Editing a minibinder against a Conexibacter DUF4352 protein

The target is a DUF4352 domain-containing protein from Conexibacter. The site of interest combines short helices, loops and strands, placing a pair of tyrosines beside several charged side chains.

Target sequence: MTKRLLRIPPLVGAVLAALTLTACGSDHGPITHGELESVNVRAGELVYQVQISRALNPTAVDDSEYLEGVAEPDLTREEQWFGVWIRAQNTTDQAHESTDEFKVLDAEGNEYEPVEIADTNPFKYAPRLVEKSDDNGQPLLPDPDSASGSGPIQGSMLLFKVPYTIYQNAPVELEIMPTEGGEASTVQLDM

The starting minibinder has 65 residues: MYPLYVFEDDGDLYLVYEDGERFFVRKVGEDDPIELTEDEVEELYEEFKGKVYELANYRRWRRRR

Here is the predicted structure of the unmutated complex.
């Protein structure tokens, strides 16, 4: 009697289970973890969106203006400037203040705080009162002509010093603490 | 110096940069740069483009050259 090992992939069950995983449901709760930049994430009463993240070179004409007024301007030769541009949107019926607590986190558990920038820098993020939106889900800046309208990149800038080794520690995330406290939200950065 | 891009090879990171009209690559964490020709800068970029982290200055440098 030769035993035959049959591949019995009763694929019907697995295939049907895969089809049920594609069930359409827009949201049963707020999205608090974005796997891509541009994903809207809720942190407390506001929705935040990373517009772009990228390195900045202080010797490049296009980048140097973003670095005006940085409190600690020196880099070691193993560090780079890294900018994260964000928008906040208020989908509620009341004004809410945007958060003052952000971090960059890497997969090795390293944390990076935003650097201090002088208030004379028109690109910097500052916490502000965000009025309710009149649009269905359209991202709005709290003050569309002040900080965000003066630069080539849309949104308000958070600035970090990060080591070049951060590229080996993917995923890298922006952590956004709700103004009201509670659980932080995260967005994967496109590094 | 004028950073152009970073690439990864075999688990190590390498910084490519311009300094005084000369081009260099060094391993991140080491102080032993190797001088490159302008053609070699482009060749390294193309060789490692799947593992390149572009810095803002590389696109500006490419357009000028």
């Amino acid at each position: 009697m030769t035993k035959r090992l049959l591949r019995i992939p009763p694929l019907v069950g697995a295939v049907l289970a895969a089809l049920t995983l594609t069930a359409c449901g827009s949201d049963h709760g707020p999205i608090t973890h974005g796997e891509l930049e541009s994903v809207n994430v809720r942190a407390g009463e506001l929705v935040y969106q990373v517009q772009i993240s990228r390195a900045l070179n202080p010797t490049a004409v296009d980048d140097s203006e973003y670095l005006e007024g940085v409190a600690e301007p020196d880099l070691t030769r193993e560090e780079q400037w890294f900018g994260v541009w964000i928008r906040a949107q208020n989908t509620t019926d009341q004004a809410h203040e945007s958060t003052d607590e952000f971090k960059v986190l890497d997969a090795e558990g390293n944390e990076y705080e935003p650097v201090e920038i002088a208030d004379t820098n028109p690109f910097k993020y500052a916490p502000r009162l965000v009025e309710k939106s009149d649009d269905n889900g359209q991202p709005l800046l709290p003050d569309p002509d002040s900080a965000s309208g003066s630069g080539p990149i849309q949104g308000s800038m958070l600035l970090f010093k990060v080591p070049y080794t951060i590229y080996q520690n993917a995923p890298v995330e922006l952590e956004i603490m709700p103004t009201e406290g509670g659980e932080a939200s995260t967005v994967q950065l496109d590094m | 110096m004028y950073p152009l891009y970073v690439f990864e090879d075999d688990g190590d990171l390498y910084l490519v940069y311009e300094d005084g009209e000369r081009f260099f690559v060094r391993k991140v964490g080491e102080d032993d740069p190797i001088e490159l020709t302008e053609d070699e800068v482009e060749e390294l970029y193309e060789e490692f483009k799947g593992k390149v982290y572009e810095l803002a200055n590389y696109r500006r440098w490419r357009r000028r050259r």

All structures and binding effects here are computed predictions, with no experimental measurements behind them.

At the start, binder residues V6, L13, L15, V28 and Y53 rest against the target helix bearing Y164, T165, Y167 and Q168. Binder R26 and D31 form salt bridges with E78 and R77, respectively, in a target loop, while binder Y2 touches target A60. Each design edits the incumbent, the best binder so far, and is compared with it.

The first design, V28Y/G29H, changes a binder loop where valine leans on target Y164 and the glycine backbone hydrogen-bonds to target E78. The pair is predicted to impair binding, and no reliable placement emerges. Larger side chains may crowd the loop, or it may need glycine's flexibility, but the two effects cannot be separated.

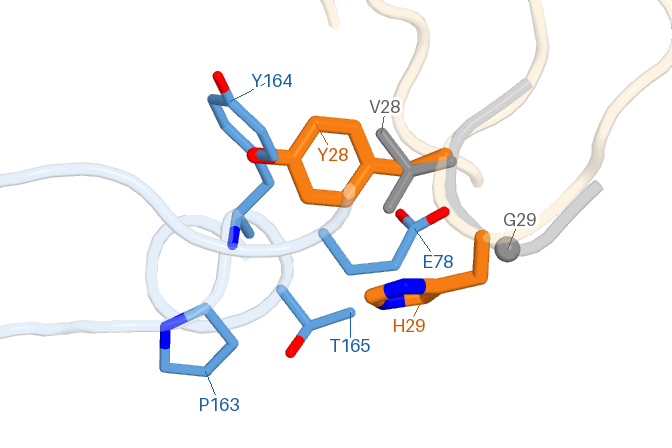
V28Y/G29H is overlaid on the earlier pose near target E78 and Y164, with old side chains gray, new ones orange and target residues blue. Dashes in these pictures mark polar contacts in a single prediction; the discussion ignores those that don't recur across predictions.

P3W replaces a loop proline that only grazes target N57 and Y164. This edit is predicted to impair binding, leaving the binder without a convincing pose. Tryptophan may be too bulky here, or proline's rigidity may help shape the loop.

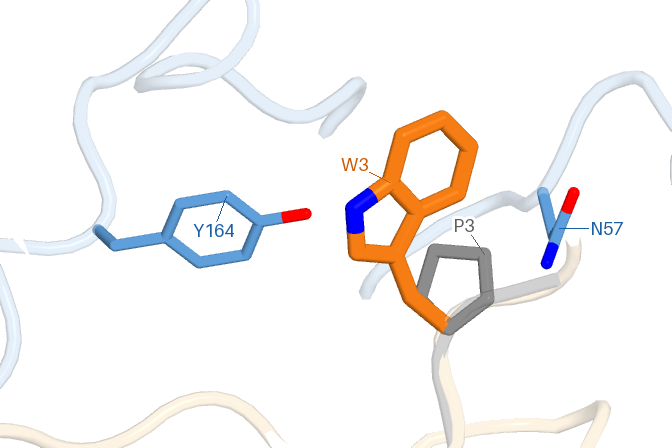
P3W is overlaid on the earlier pose beside target N57 and Y164.

D31Q neutralizes the loop aspartate that pairs with target R77. The change is expected to impair binding. The resulting pose is too uncertain to read, but loss of the charge attraction is a plausible cause.

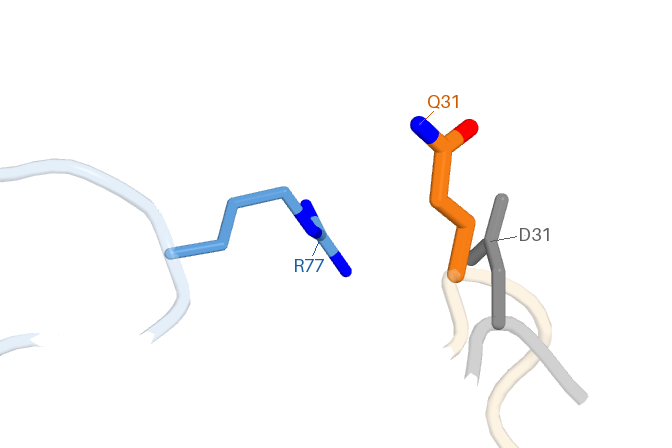
D31Q appears with target R77.

M1E puts an acid at the binder's N-terminus, where methionine brushes target T59 and Y164. It is predicted to improve binding and becomes the incumbent. The new glutamate forms a salt bridge with target R77, and binder L13 gains contact with target Y164. Trading a marginal nonpolar contact for a charge pair probably accounts for the gain.

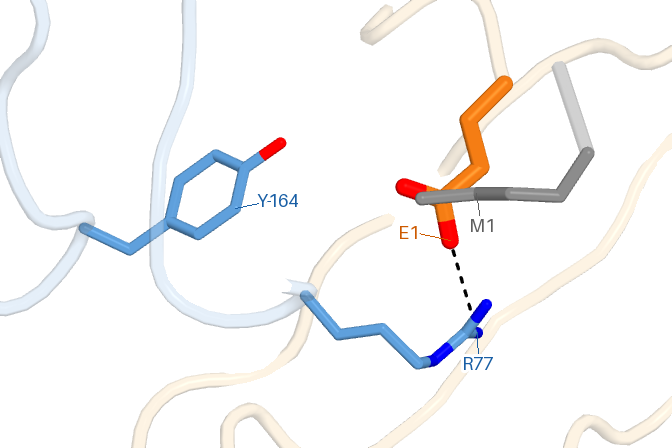
M1E is shown with target R77 and Y164.

In the binder's second strand, L15I reshapes a side chain lying against target Y164. Predicted binding is essentially unchanged, so leucine stays. Isoleucine reaches the same ring, suggesting that either branched hydrocarbon can cover it.

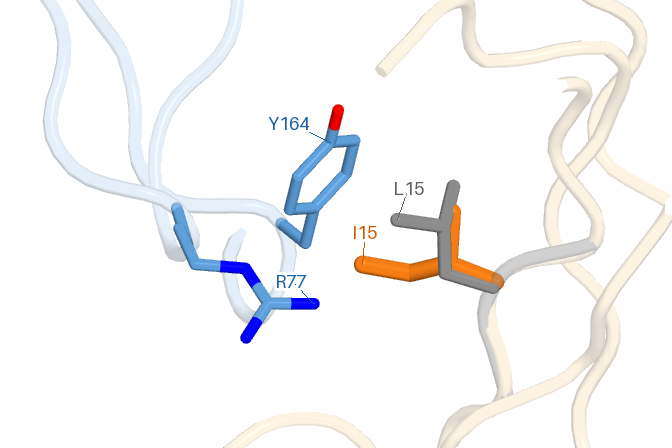
L15I is drawn in the new pose with target R77 and Y164.

Y53K swaps a loop tyrosine resting on target Y167 for lysine. Modelled binding holds about level, and the edit is set aside. Lysine still lies against that ring, presumably through its hydrocarbon stem. Elsewhere, gains and losses may cancel: binder L55 meets target Y167 and binder R60 pairs with target D62, while binder V6 and L13 lose target Y164 and T165, respectively.

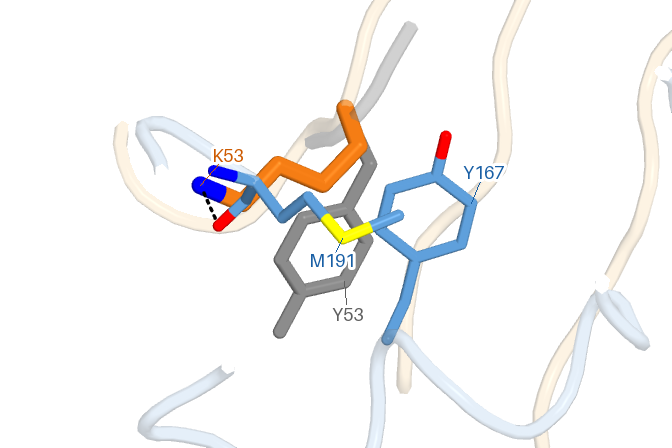
Y53K is drawn in the new pose with target Y167 and M191.

V52Y enlarges a loop residue that has no lasting contact with the target. The edit is predicted to improve binding and joins M1E in the incumbent. The tyrosine makes no consistent contact either, but the binder shifts. Its Y2 meets target P58, its P3 settles on target Y164, and its N57 hydrogen-bonds to the target's own N57. The benefit appears indirect, perhaps arising from a change in the loop's shape.

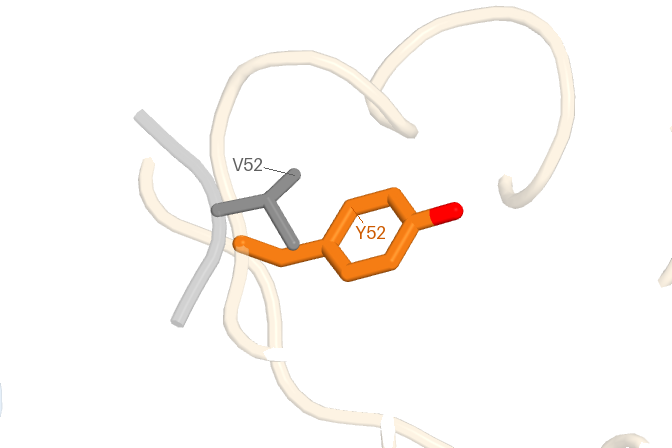
V52Y is shown with no target residue close enough to draw.

R22K keeps the positive charge at a third-strand position that does not engage the target. It is predicted to impair binding. Lysine also stays clear, but the pose moves: binder Y2 slides from target P58 to A60, and binder P3 and Y53 lose target Y164 and Y167. New contacts from binder Y52 to target Y167 and binder R64 to target D62 apparently do not compensate. The contacts do not reveal why so mild an edit moves the binder.

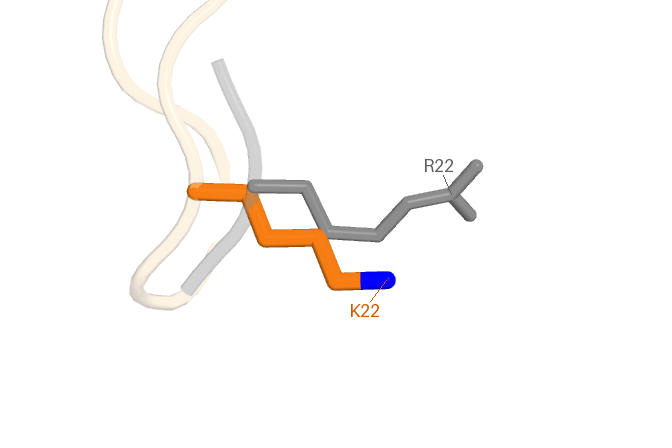
R22K appears without nearby target residues.

In the binder's second helix, R63F replaces an arginine that has no regular target partner. This change is expected to impair binding. Phenylalanine finds no partner either, and a shift breaks both the contact of binder Y2 with target P58 and the bond between the two N57 residues. Those losses may outweigh new packing of binder L55 on target Y167 and binder A56 on target R54.

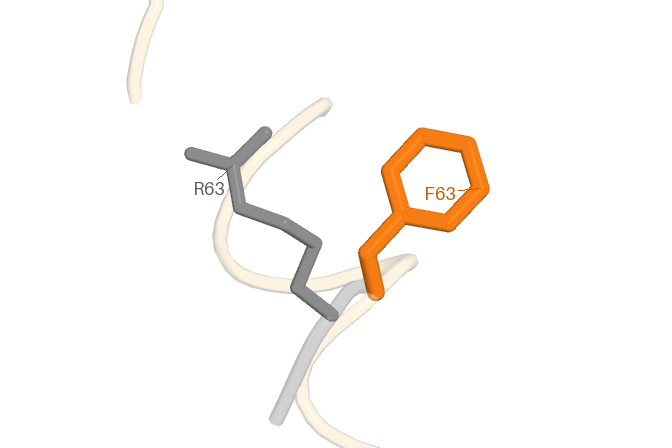
R63F is drawn in the new pose, with no target residue nearby.

D31Q returns on the M1E/V52Y incumbent, where the aspartate still forms a salt bridge with target R77. Again it is predicted to impair binding. Glutamine only skims the arginine, and the binder shifts, losing the contacts that arrived with V52Y. Both attempts suggest that negative charge matters here, even with binder E1 present.

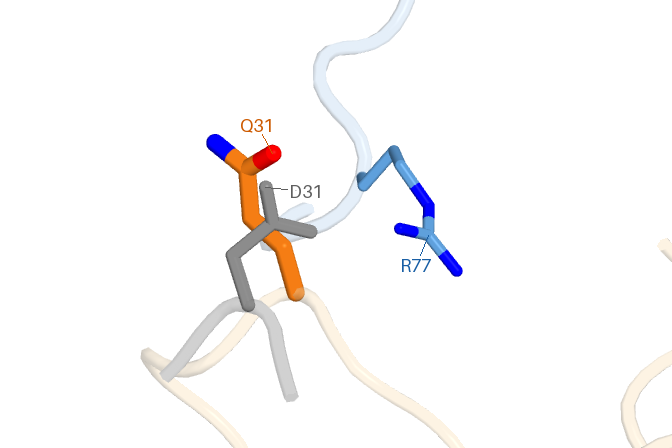
D31Q is shown beside target R77.

L13F puts an aromatic ring in the second strand, where leucine nestles against target Y164 and Q168. The edit is predicted to impair binding severely. The binder adopts a different pose, with phenylalanine against target T165 and Q168 and no longer on Y164. The ring is probably too large or rigid for the space leucine fills.

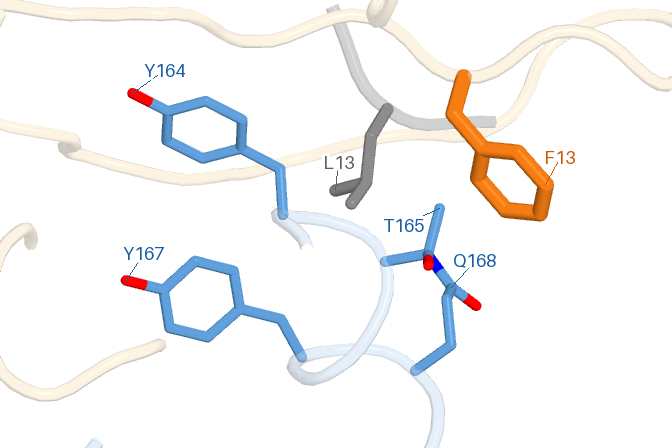
L13F appears with target Y164, T165, Y167 and Q168.

L13E replaces that same leucine, beside target Y164 and Q168, with an acid. This too is predicted to impair binding greatly, and no dependable pose results. Burying a charge likely costs too much. Together, the two edits suggest that this position needs both nonpolar character and the appropriate shape.

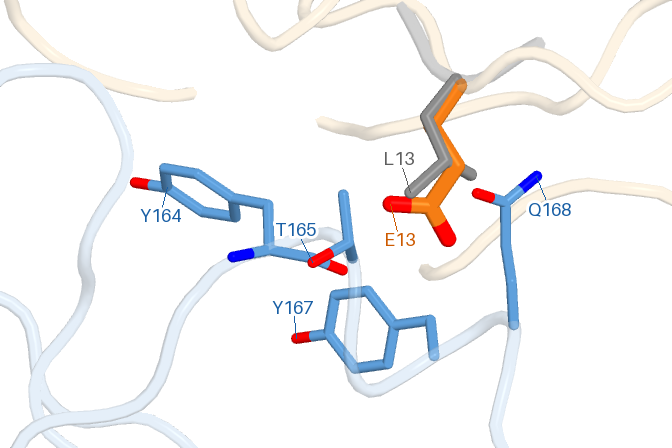
L13E is overlaid on the earlier pose with target Y164, T165, Y167 and Q168.

L55A trims a loop leucine that makes no sustained target contact. Predicted binding hardly changes, and the incumbent stands. Alanine also stays off the target, although a shift removes packing between the two N57 residues. The leucine seems to contribute little.

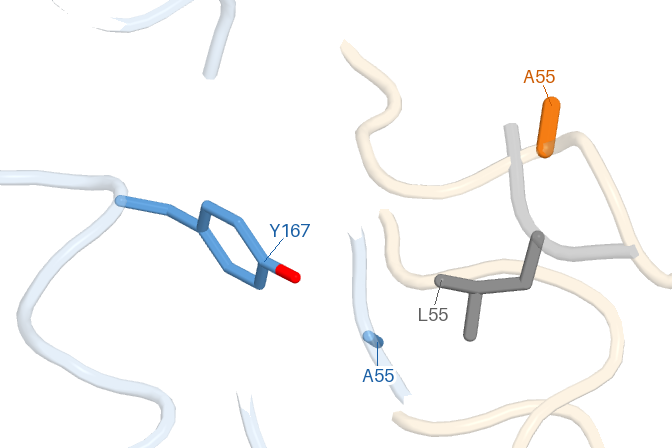
The binder's L55A is shown with target A55 and Y167.

L55W/N57T enlarges that leucine and replaces the second-helix asparagine that touches and hydrogen-bonds to target N57. The pair leaves computed binding about the same and is not kept. Neither new side chain holds on to the target, but in the shifted pose binder D31 gains a backbone hydrogen bond to target R77, which may offset the lost bond.

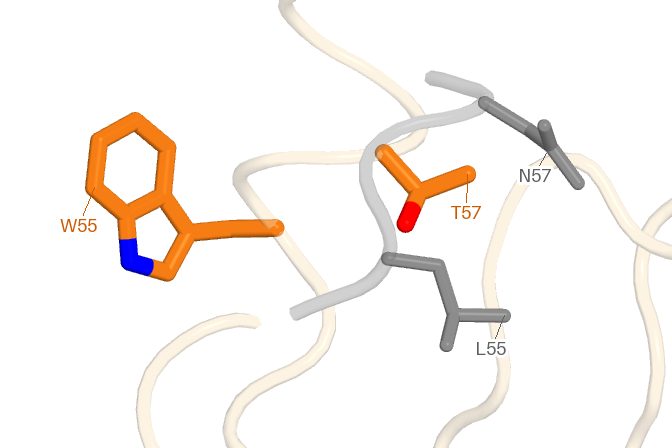
L55W/N57T is drawn in the new pose without nearby target residues.

L55N/A56R changes neighbors where the loop enters the second helix, neither in steady contact with the target. Together they are predicted to improve binding, and both enter the incumbent. Binder N55 finds no partner, while binder R56 forms a salt bridge with target D63 despite lying near the positive target R54. As the pose shifts, binder R60 leaves target D63 and R54 to pair with target D62. Engaging both acids is a likely explanation, though neither edit is tested alone.

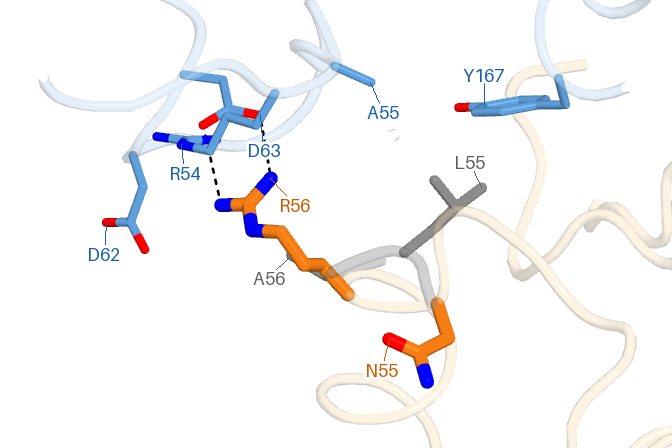
L55N/A56R appears with target R54, A55, D62, D63 and Y167.

R63F is tried on this new incumbent, where the arginine still lacks a target partner. This time predicted binding is about unchanged, and arginine is retained. Phenylalanine again makes no lasting contact, so its earlier penalty may have depended on the surrounding sequence and pose.

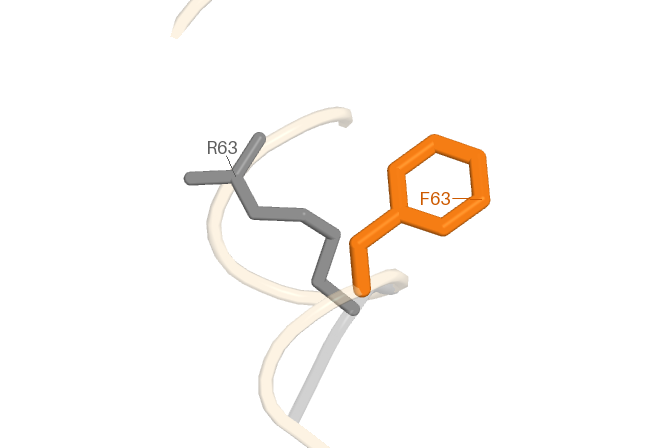
R63F is shown in the new pose, with no target residue in drawing range.

N57S shortens the binder asparagine, which by now only grazes target N57. The edit is predicted to improve binding and is kept. Serine hydrogen-bonds to that target residue, suggesting that its short hydroxyl side chain suits the spacing in this pose.

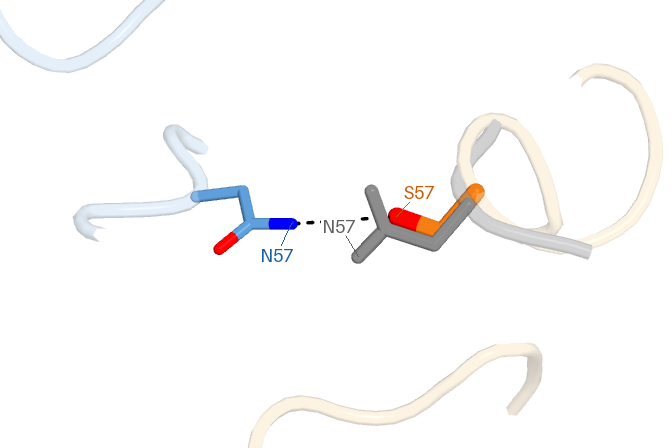
The binder's N57S is shown with target N57.

The best design overall carries M1E/V52Y/L55N/A56R/N57S. It is predicted to bind far better than the starting binder, and its interface is modelled with confidence.

Final sequence: EYPLYVFEDDGDLYLVYEDGERFFVRKVGEDDPIELTEDEVEELYEEFKGKYYENRSYRRWRRRR

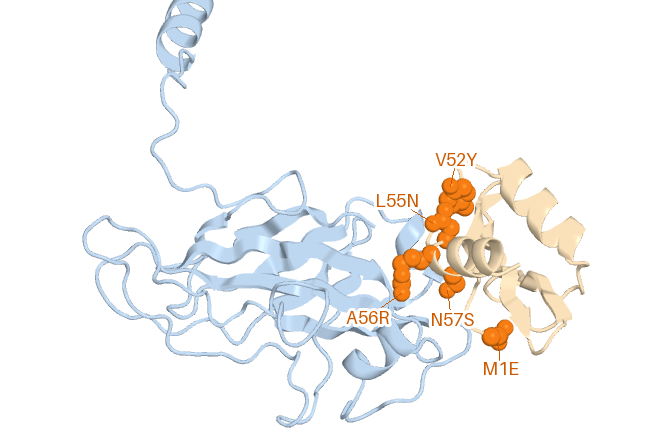
The final complex shows the target in pale blue and the binder in pale orange, with side chains that differ from the start as orange spheres.

For this target, the predictions favor close nonpolar packing on its Y164, supplied by binder P3, V6, L13 and L15. Binder position 13 does best with leucine, whereas position 15 also accepts isoleucine. Target Y167 can be covered by tyrosine or lysine at binder position 53, and a neighboring tyrosine at 52 appears to help indirectly.

Around that core, they favor complementary charges and well-spaced hydrogen bonds. That means acids at binder positions 1 and 31 near target R77, although D31 bonds through backbone in the final model. It also means arginines at binder positions 26, 56 and 60 for target E78, D63 and D62, and serine at 57 for target N57. The predictions argue against a bulky ring or an acid at binder position 13, neutralizing 31, tryptophan at 3, and enlarging 28 and 29 together. Even a conservative edit away from the interface, such as R22K, can disturb the modelled pose.